# Side-chain replacements in a minibinder against a Symmachiella protein

The target was a putative restriction endonuclease domain-containing protein from Symmachiella.

Target sequence, possibly a single domain: MATTILITAEEYLLQAESDRPTELVKGVIYTMNPPGFRHGQICSRIAFLLQGFLEENPTGTVVCNDSGVITQRNPDTVRGADVAYYSYQTVPRGQAPEGYPPGPPDIVFEVLSPNDQVANIKQKTSEYLRVGVAVVCVVDDRQRSITTYRARDQTDVLDETDELTFPNEMPGFVVPVAKIFA

Starting sequence of the 72-residue minibinder: MTRRERLEKKAEQLRYIIGVDEAYMNLVLESLAQVPPGSEASKEGWAEYNMMRGFRDYDLAKLAATEAALAQ

Computed backbone of the complex, before any changes:
Amino acid sequence: MATTILITAEEYLLQAESDRPTELVKGVIYTMNPPGFRHGQICSRIAFLLQGFLEENPTGTVVCNDSGVITQRNPDTVRGADVAYYSYQTVPRGQAPEGYPPGPPDIVFEVLSPNDQVANIKQKTSEYLRVGVAVVCVVDDRQRSITTYRARDQTDVLDETDELTFPNEMPGFVVPVAKIFA
Amino acid sequence: MTRRERLEKKAEQLRYIIGVDEAYMNLVLESLAQVPPGSEASKEGWAEYNMMRGFRDYDLAKLAATEAALAQ
Repeated sequence: MATTILITAEEYLLQAESDRPTELVKGVIYTMNPPGFRHGQICSRIAFLLQGFLEENPTGTVVCNDSGVITQRNPDTVRGADVAYYSYQTVPRGQAPEGYPPGPPDIVFEVLSPNDQVANIKQKTSEYLRVGVAVVCVVDDRQRSITTYRARDQTDVLDETDELTFPNEMPGFVVPVAKIFA
Repeated sequence: MTRRERLEKKAEQLRYIIGVDEAYMNLVLESLAQVPPGSEASKEGWAEYNMMRGFRDYDLAKLAATEAALAQ
């Protein structure tokens, strides 16, 4: 039996701030590389486009800056989503929780950094879908593409000539993929 | 971009994503070879493999449709 003390999502939330970004994976805290300029630029554009739509069509809340999502319990995993959207059915308007939201986001965006390992992004995608995230969007600046993953094996690859839409989660939201990579 | 150029680019993107999915599926298989059959780790590994296979197969169907459109 390993002698490592496994940390819960709740204990992780209360940890002293680190010099580096972290994630909790099966009860163990891992240090991550800080994100680069382009990663932040793309995250900012996604959040801006989502927030702009929500100003006129208030259906939920966009969060960013590695907001924690619990993807597994016993032992616990908490992933820092680059950008996430929670409908008001999950997080009622005006009721920002002090800890973790009562359920997963409806949409998660993961923006690839140049040195991200493929296995890690595939594992995160699987984790998000298993806990009930409706759409996982993997944003690949090198390929200038967004791959969306939904339950029941649904996937779609969008390039800069396509539009990003969420007909079930954010009806009416339509943006050219090119705007995200601009 | 012409219709043909869009379809060719889509096919290229699908081939790339399928290749990535297959590489990951192989990593999961290698991991499965290291755990006892019937264990909880084995069950988790097969669930992961089957999920990724589902996505890969969906993209294969899209690639086939794209290639058929290019042949017209």

All structures and outcomes described here came from computation, not from measurement.

1. Against the starting design, which served as the first baseline, the binder replacement Tyr24→Ala likely lost on predicted binding, and by a wide margin. Tyr24, in helix 1, had rested on target Ala119 and Lys122, whereas the variant could not be placed reliably. A methyl group probably could not cover the helical surface that the ring had buried.

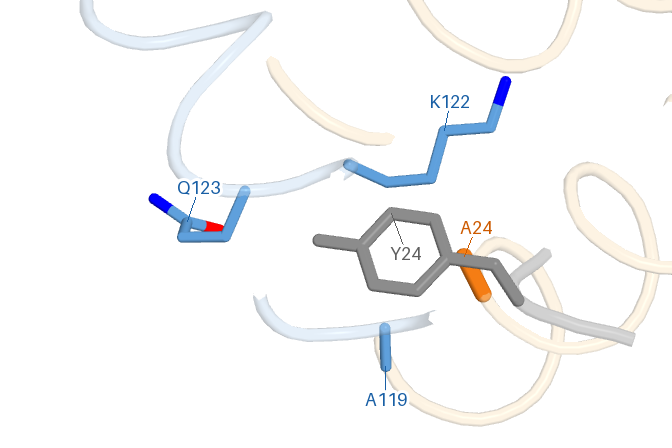
Tyr24→Ala beside target Ala119, Lys122 and Gln123, with the old side chain gray, the new one orange and target residues blue. Only one of the repeated predictions is pictured each time, with dashes for its possible hydrogen bonds; the discussion ignores those that don't recur across predictions.

2. The effect of Leu14→Phe/Met51→Gln was a large reduction in predicted target engagement. Binder Leu14 in helix 1 had grazed target Val157, and Met51 in helix 2 had lain against target Ser126. No dependable pose emerged for the variant. Added bulk at 14 or added polarity at 51 could have been responsible, but this step did not separate them.

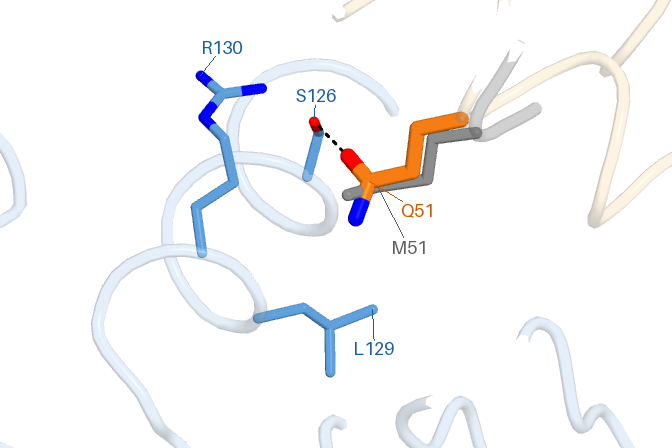
Met51→Gln with target Ser126, Leu129 and Arg130.

3. Predicted affinity after Ile17→Val improved, and the variant became the baseline. In helix 1, isoleucine had only brushed target Thr147 and Val157, while valine settled against Val157. Being one carbon smaller, but still branched and nonpolar, it may have fitted more comfortably against the target's strands.

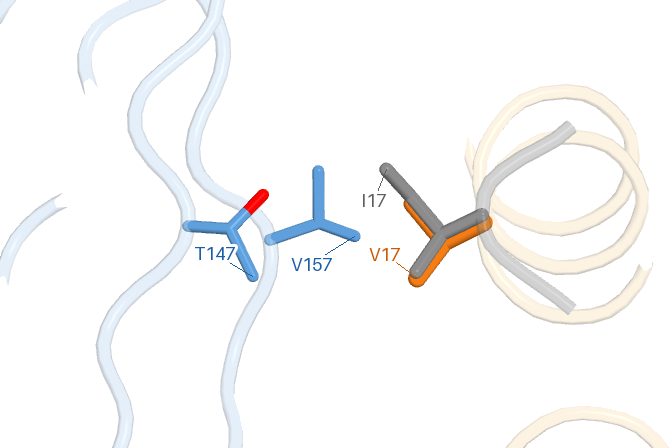
Ile17→Val with target Thr147 and Val157.

4. With Met51→Arg in place, modelled binding was far weaker than for the baseline. Methionine had touched target Ser126 and Leu129. Arginine kept only the former and brought its positive charge close to target Arg130. Repulsion and lost nonpolar contact probably outweighed a new contact between binder Lys9 and target Asp159.

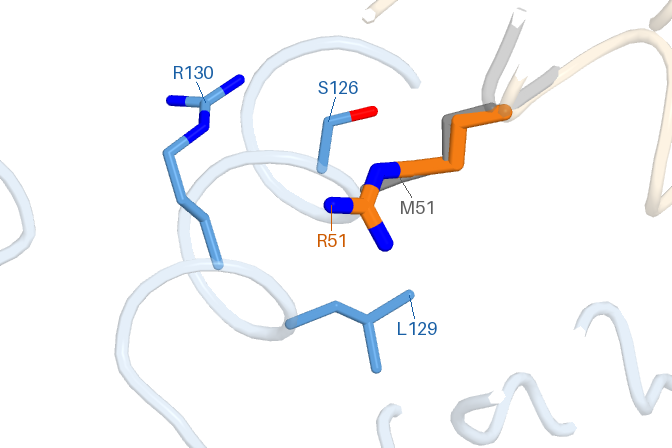
Met51→Arg with target Ser126, Leu129 and Arg130.

5. Under Asp21→Thr, computed affinity went up, and the replacement was carried forward. This helix 1 position exchanged a salt bridge to target Lys122 for a hydrogen bond to the same residue, while binder Lys9 gained contact with target Asp159. A neutral hydroxyl costs less to strip of water than a carboxylate, which may explain why the ion pair was not the better option.

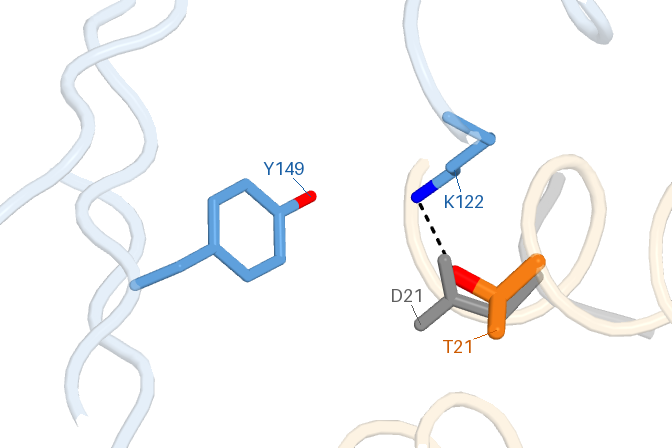
Asp21→Thr with target Lys122 and Tyr149.

6. Against the baseline, Leu27→Met/Phe55→Met was predicted to lose heavily on binding. In helix 1, Met27 made fuller contact with target Ala119 than leucine had. In helix 2, Met55 kept target Tyr149, Asp153 and Thr155 but gave up Leu129 and Gln154. Binder Asp59 gained a hydrogen bond to target Thr155, and binder Lys9 left target Asp159. Loss of the broad aromatic face was a plausible cause, though it was not tested alone.

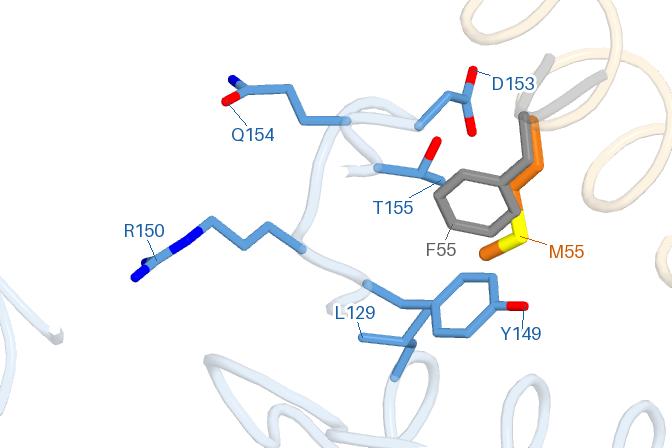
Phe55→Met with target Leu129, Tyr149, Asp153, Gln154 and Thr155.

7. Gln13→Leu/Tyr58→Lys improved predicted target engagement, and both replacements entered the baseline. Leu13 in helix 1 retained glutamine's contacts with target Val157 and Asp159 and added Gln143 and Ser145. Lys58 in helix 2 touched only target Asp153, where tyrosine had also reached Gln154 and Thr155. Binder Leu14 closed onto target Val157, while binder Lys9 lost target Asp159. Wider nonpolar coverage at 13, a positive charge near an aspartate at 58, or both may have helped.

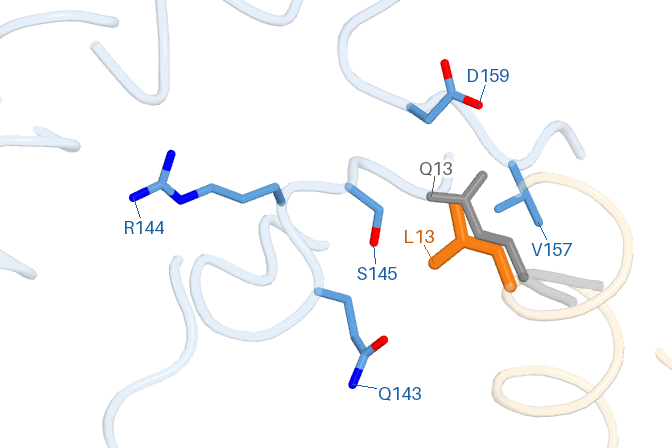
Gln13→Leu with target Gln143, Ser145, Val157 and Asp159.

8. Expected affinity after Val17→Leu/Gly54→His was sharply reduced. Leu17 still met target Val157, and His54 in helix 2 lay against target Asp153, which glycine had scarcely reached. Elsewhere, binder Leu13, Met51 and Phe55 lost target Asp159, Leu129 and Gln154, respectively. Such scattered losses suggested that one or both larger side chains had disturbed the seating of the helices.

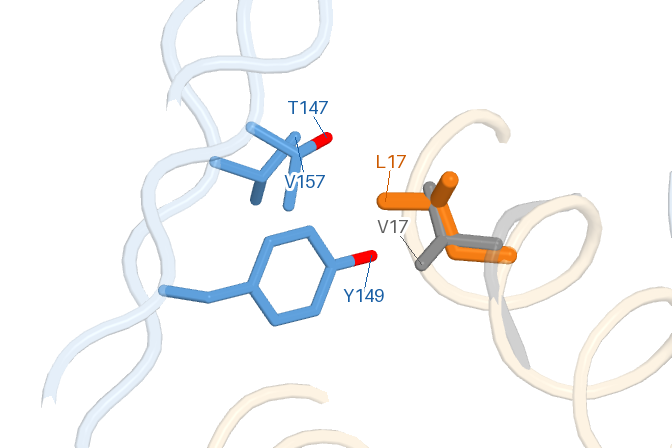
Val17→Leu with target Thr147, Tyr149 and Val157.

9. With Lys62→Glu in place, predicted binding was about the same, and the baseline stood. Lys62 in helix 2 had made a hydrogen bond to the backbone of target Thr155 and a salt bridge with Asp156; glutamate made no lasting contact. Binder Phe55 gained target Arg150, and binder Lys58 shifted from target Asp153 to Thr155. Either these adjustments compensated, or the original polar contacts had contributed little.

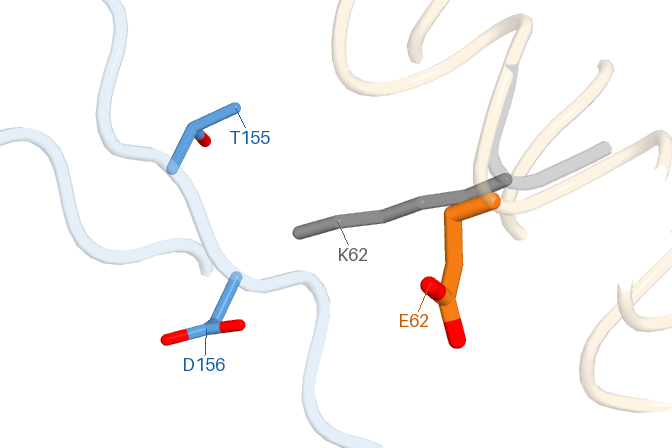
Lys62→Glu with target Thr155 and Asp156.

10. Under Ala47→Gln, computed affinity held steady, and the replacement was not kept. Ala47 in helix 2 had only skimmed target Arg130, and glutamine found no stable partner. The longer side chain presumably remained in solvent at the rim of the interface.

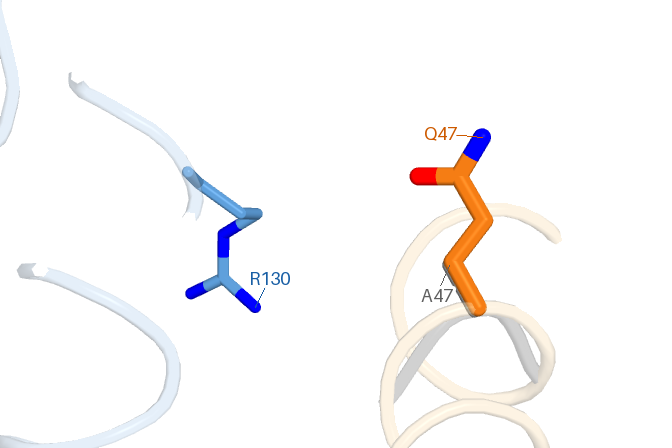
Ala47→Gln with target Arg130.

11. Against the baseline, Tyr16→Phe likely lost a great deal of modelled binding. Tyr16 in helix 1 had leaned on target Gln143, and the variant had no trustworthy pose. Only the hydroxyl had been removed, which implied a polar role for that group, although the contact itself did not explain so large a loss.

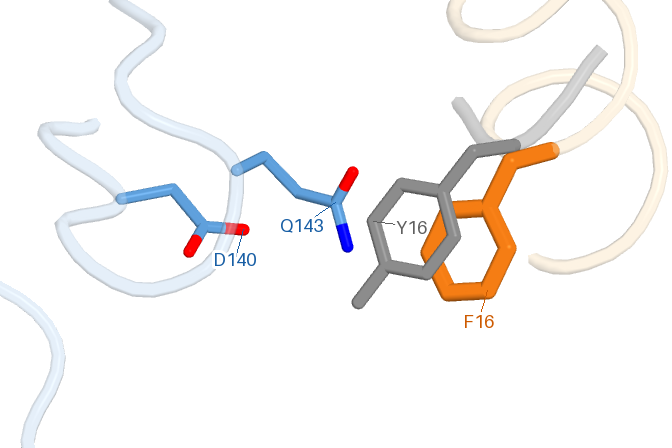
Tyr16→Phe laid onto the baseline pose, with target Asp140 and Gln143.

12. Leu27→Phe/Glu44→Lys left predicted target engagement comparable to that of the baseline, which was retained. Phe27 rested on target Ala119, which leucine had hardly touched, while position 44 in helix 2 made no steady contact with either charge. Extra contact at this edge brought no evident benefit to the pair.

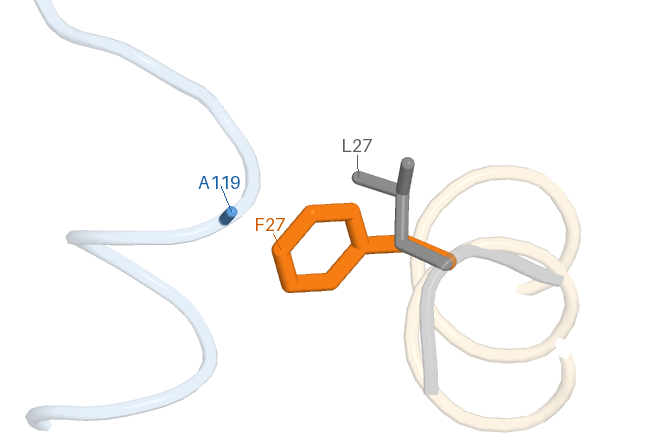
Leu27→Phe with target Ala119.

13. Predicted affinity after Val17→Tyr/Phe55→Trp was reduced. Tyr17 kept target Val157, reached Gln143 and hydrogen-bonded to Asp140 and Ser145. Trp55 added target Lys122, Thr125 and Ser126 but lost Gln154, and binder Asp59 gained a hydrogen bond to target Thr155. However, binder Met51 left target Leu129, and binder Lys62 lost its salt bridge with target Asp156. The larger rings may have won their new contacts at the expense of the surrounding fit.

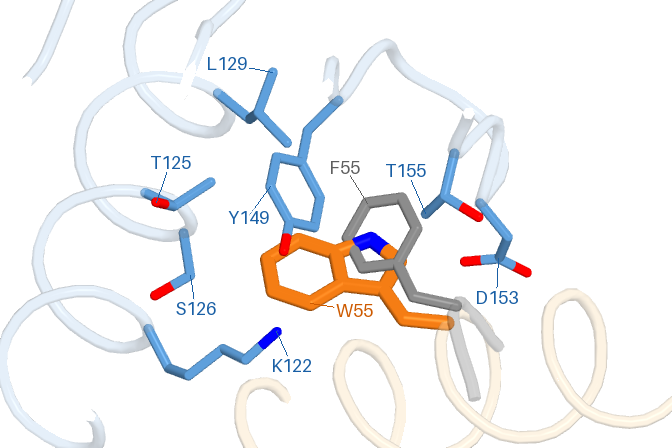
Phe55→Trp with target Lys122, Thr125, Ser126, Leu129 and Tyr149.

14. With Leu13→Ala/Phe55→Tyr in place, binding was predicted to be much weaker. The variant could not be positioned with confidence. Alanine lacked the reach with which Leu13 had covered target Gln143, Ser145, Val157 and Asp159, and tyrosine may have forced a hydroxyl into the site beside target Leu129 and Tyr149. Either could have caused the loss.

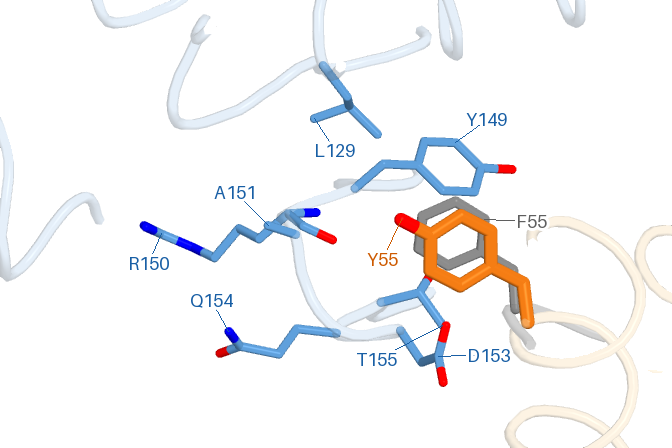
Phe55→Tyr laid onto the baseline pose, with target Leu129, Tyr149, Arg150, Ala151 and Asp153.

15. Under Asp59→Trp, expected affinity stayed level, and the baseline was unchanged. Aspartate in helix 2 had made only glancing contact with target Thr155 and Val157. Tryptophan covered both, reached target Thr147 and Tyr149, and hydrogen-bonded to Thr155. Binder Val17 lost target Val157, however, so the indole may have traded one source of packing for another.

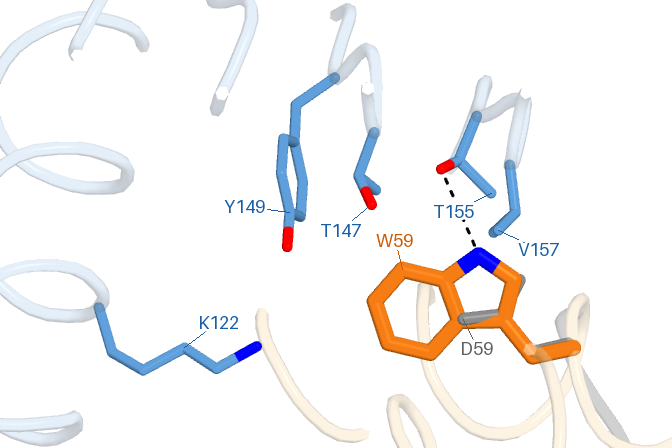
Asp59→Trp with target Thr147, Tyr149, Thr155 and Val157.

16. Against the baseline, Phe55→Arg was predicted to lose on binding by a large margin. Phenylalanine had fitted among target Leu129, Tyr149, Asp153, Gln154 and Thr155, whereas arginine gave no reliable pose. A flexible, charged side chain was probably a poor substitute for a nonpolar ring, even with an aspartate nearby.

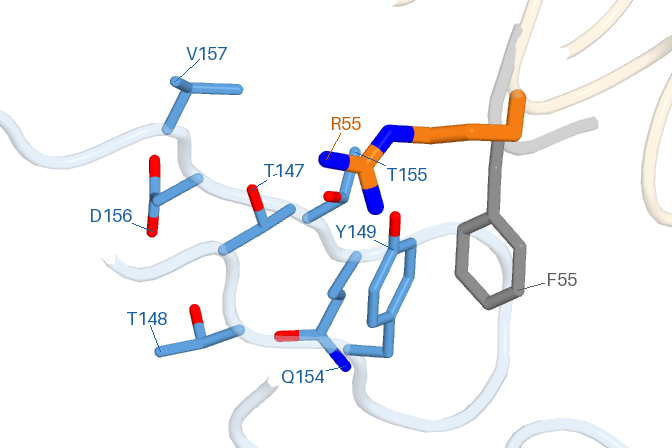
Phe55→Arg laid onto the baseline pose, with target Thr147, Tyr149, Gln154, Thr155 and Val157.

The best design was the baseline established in step 7, carrying Gln13→Leu/Ile17→Val/Asp21→Thr/Tyr58→Lys. Its predicted binding was far better than that of the starting design, and its interface was modelled with confidence.

Final sequence: MTRRERLEKKAELLRYVIGVTEAYMNLVLESLAQVPPGSEASKEGWAEYNMMRGFRDKDLAKLAATEAALAQ

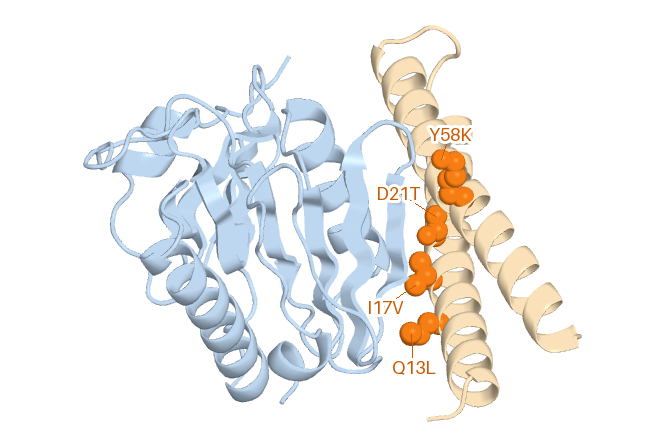
The final complex, with the target pale blue, the binder pale orange and the side chains that differ from the start as orange spheres.

On binder helix 2, the predictions favored phenylalanine at 55, spanning target Leu129, Tyr149 and Asp153 to Thr155, and uncharged methionine at 51, against target Ser126 and Leu129. Every variant altered at either position fared worse, although only arginine was tested alone. Lys58 near target Asp153 was favored as part of a pair with Leu13.

On helix 1, they favored tyrosine at 24 over target Ala119 and Lys122, tyrosine with its hydroxyl at 16 beside target Gln143, and neutral threonine at 21 hydrogen-bonded to target Lys122. Aliphatic side chains, Leu13 and the compact Val17, suited the surface around target Val157. Binder Lys10 also paired with target Asp159 and Asp162, and Glu48 on helix 2 with target Arg130, but neither position was varied.

The predictions argued against positive charge at 51 or 55, against trimming the tyrosines at 16 and 24, and, less certainly, against added bulk around 17, 54 and 55. The replacements at 47, 59 and 62, and the pair at 27 and 44, were tolerated without gain. Additional contacts did not by themselves improve predicted binding, particularly when existing ones were displaced.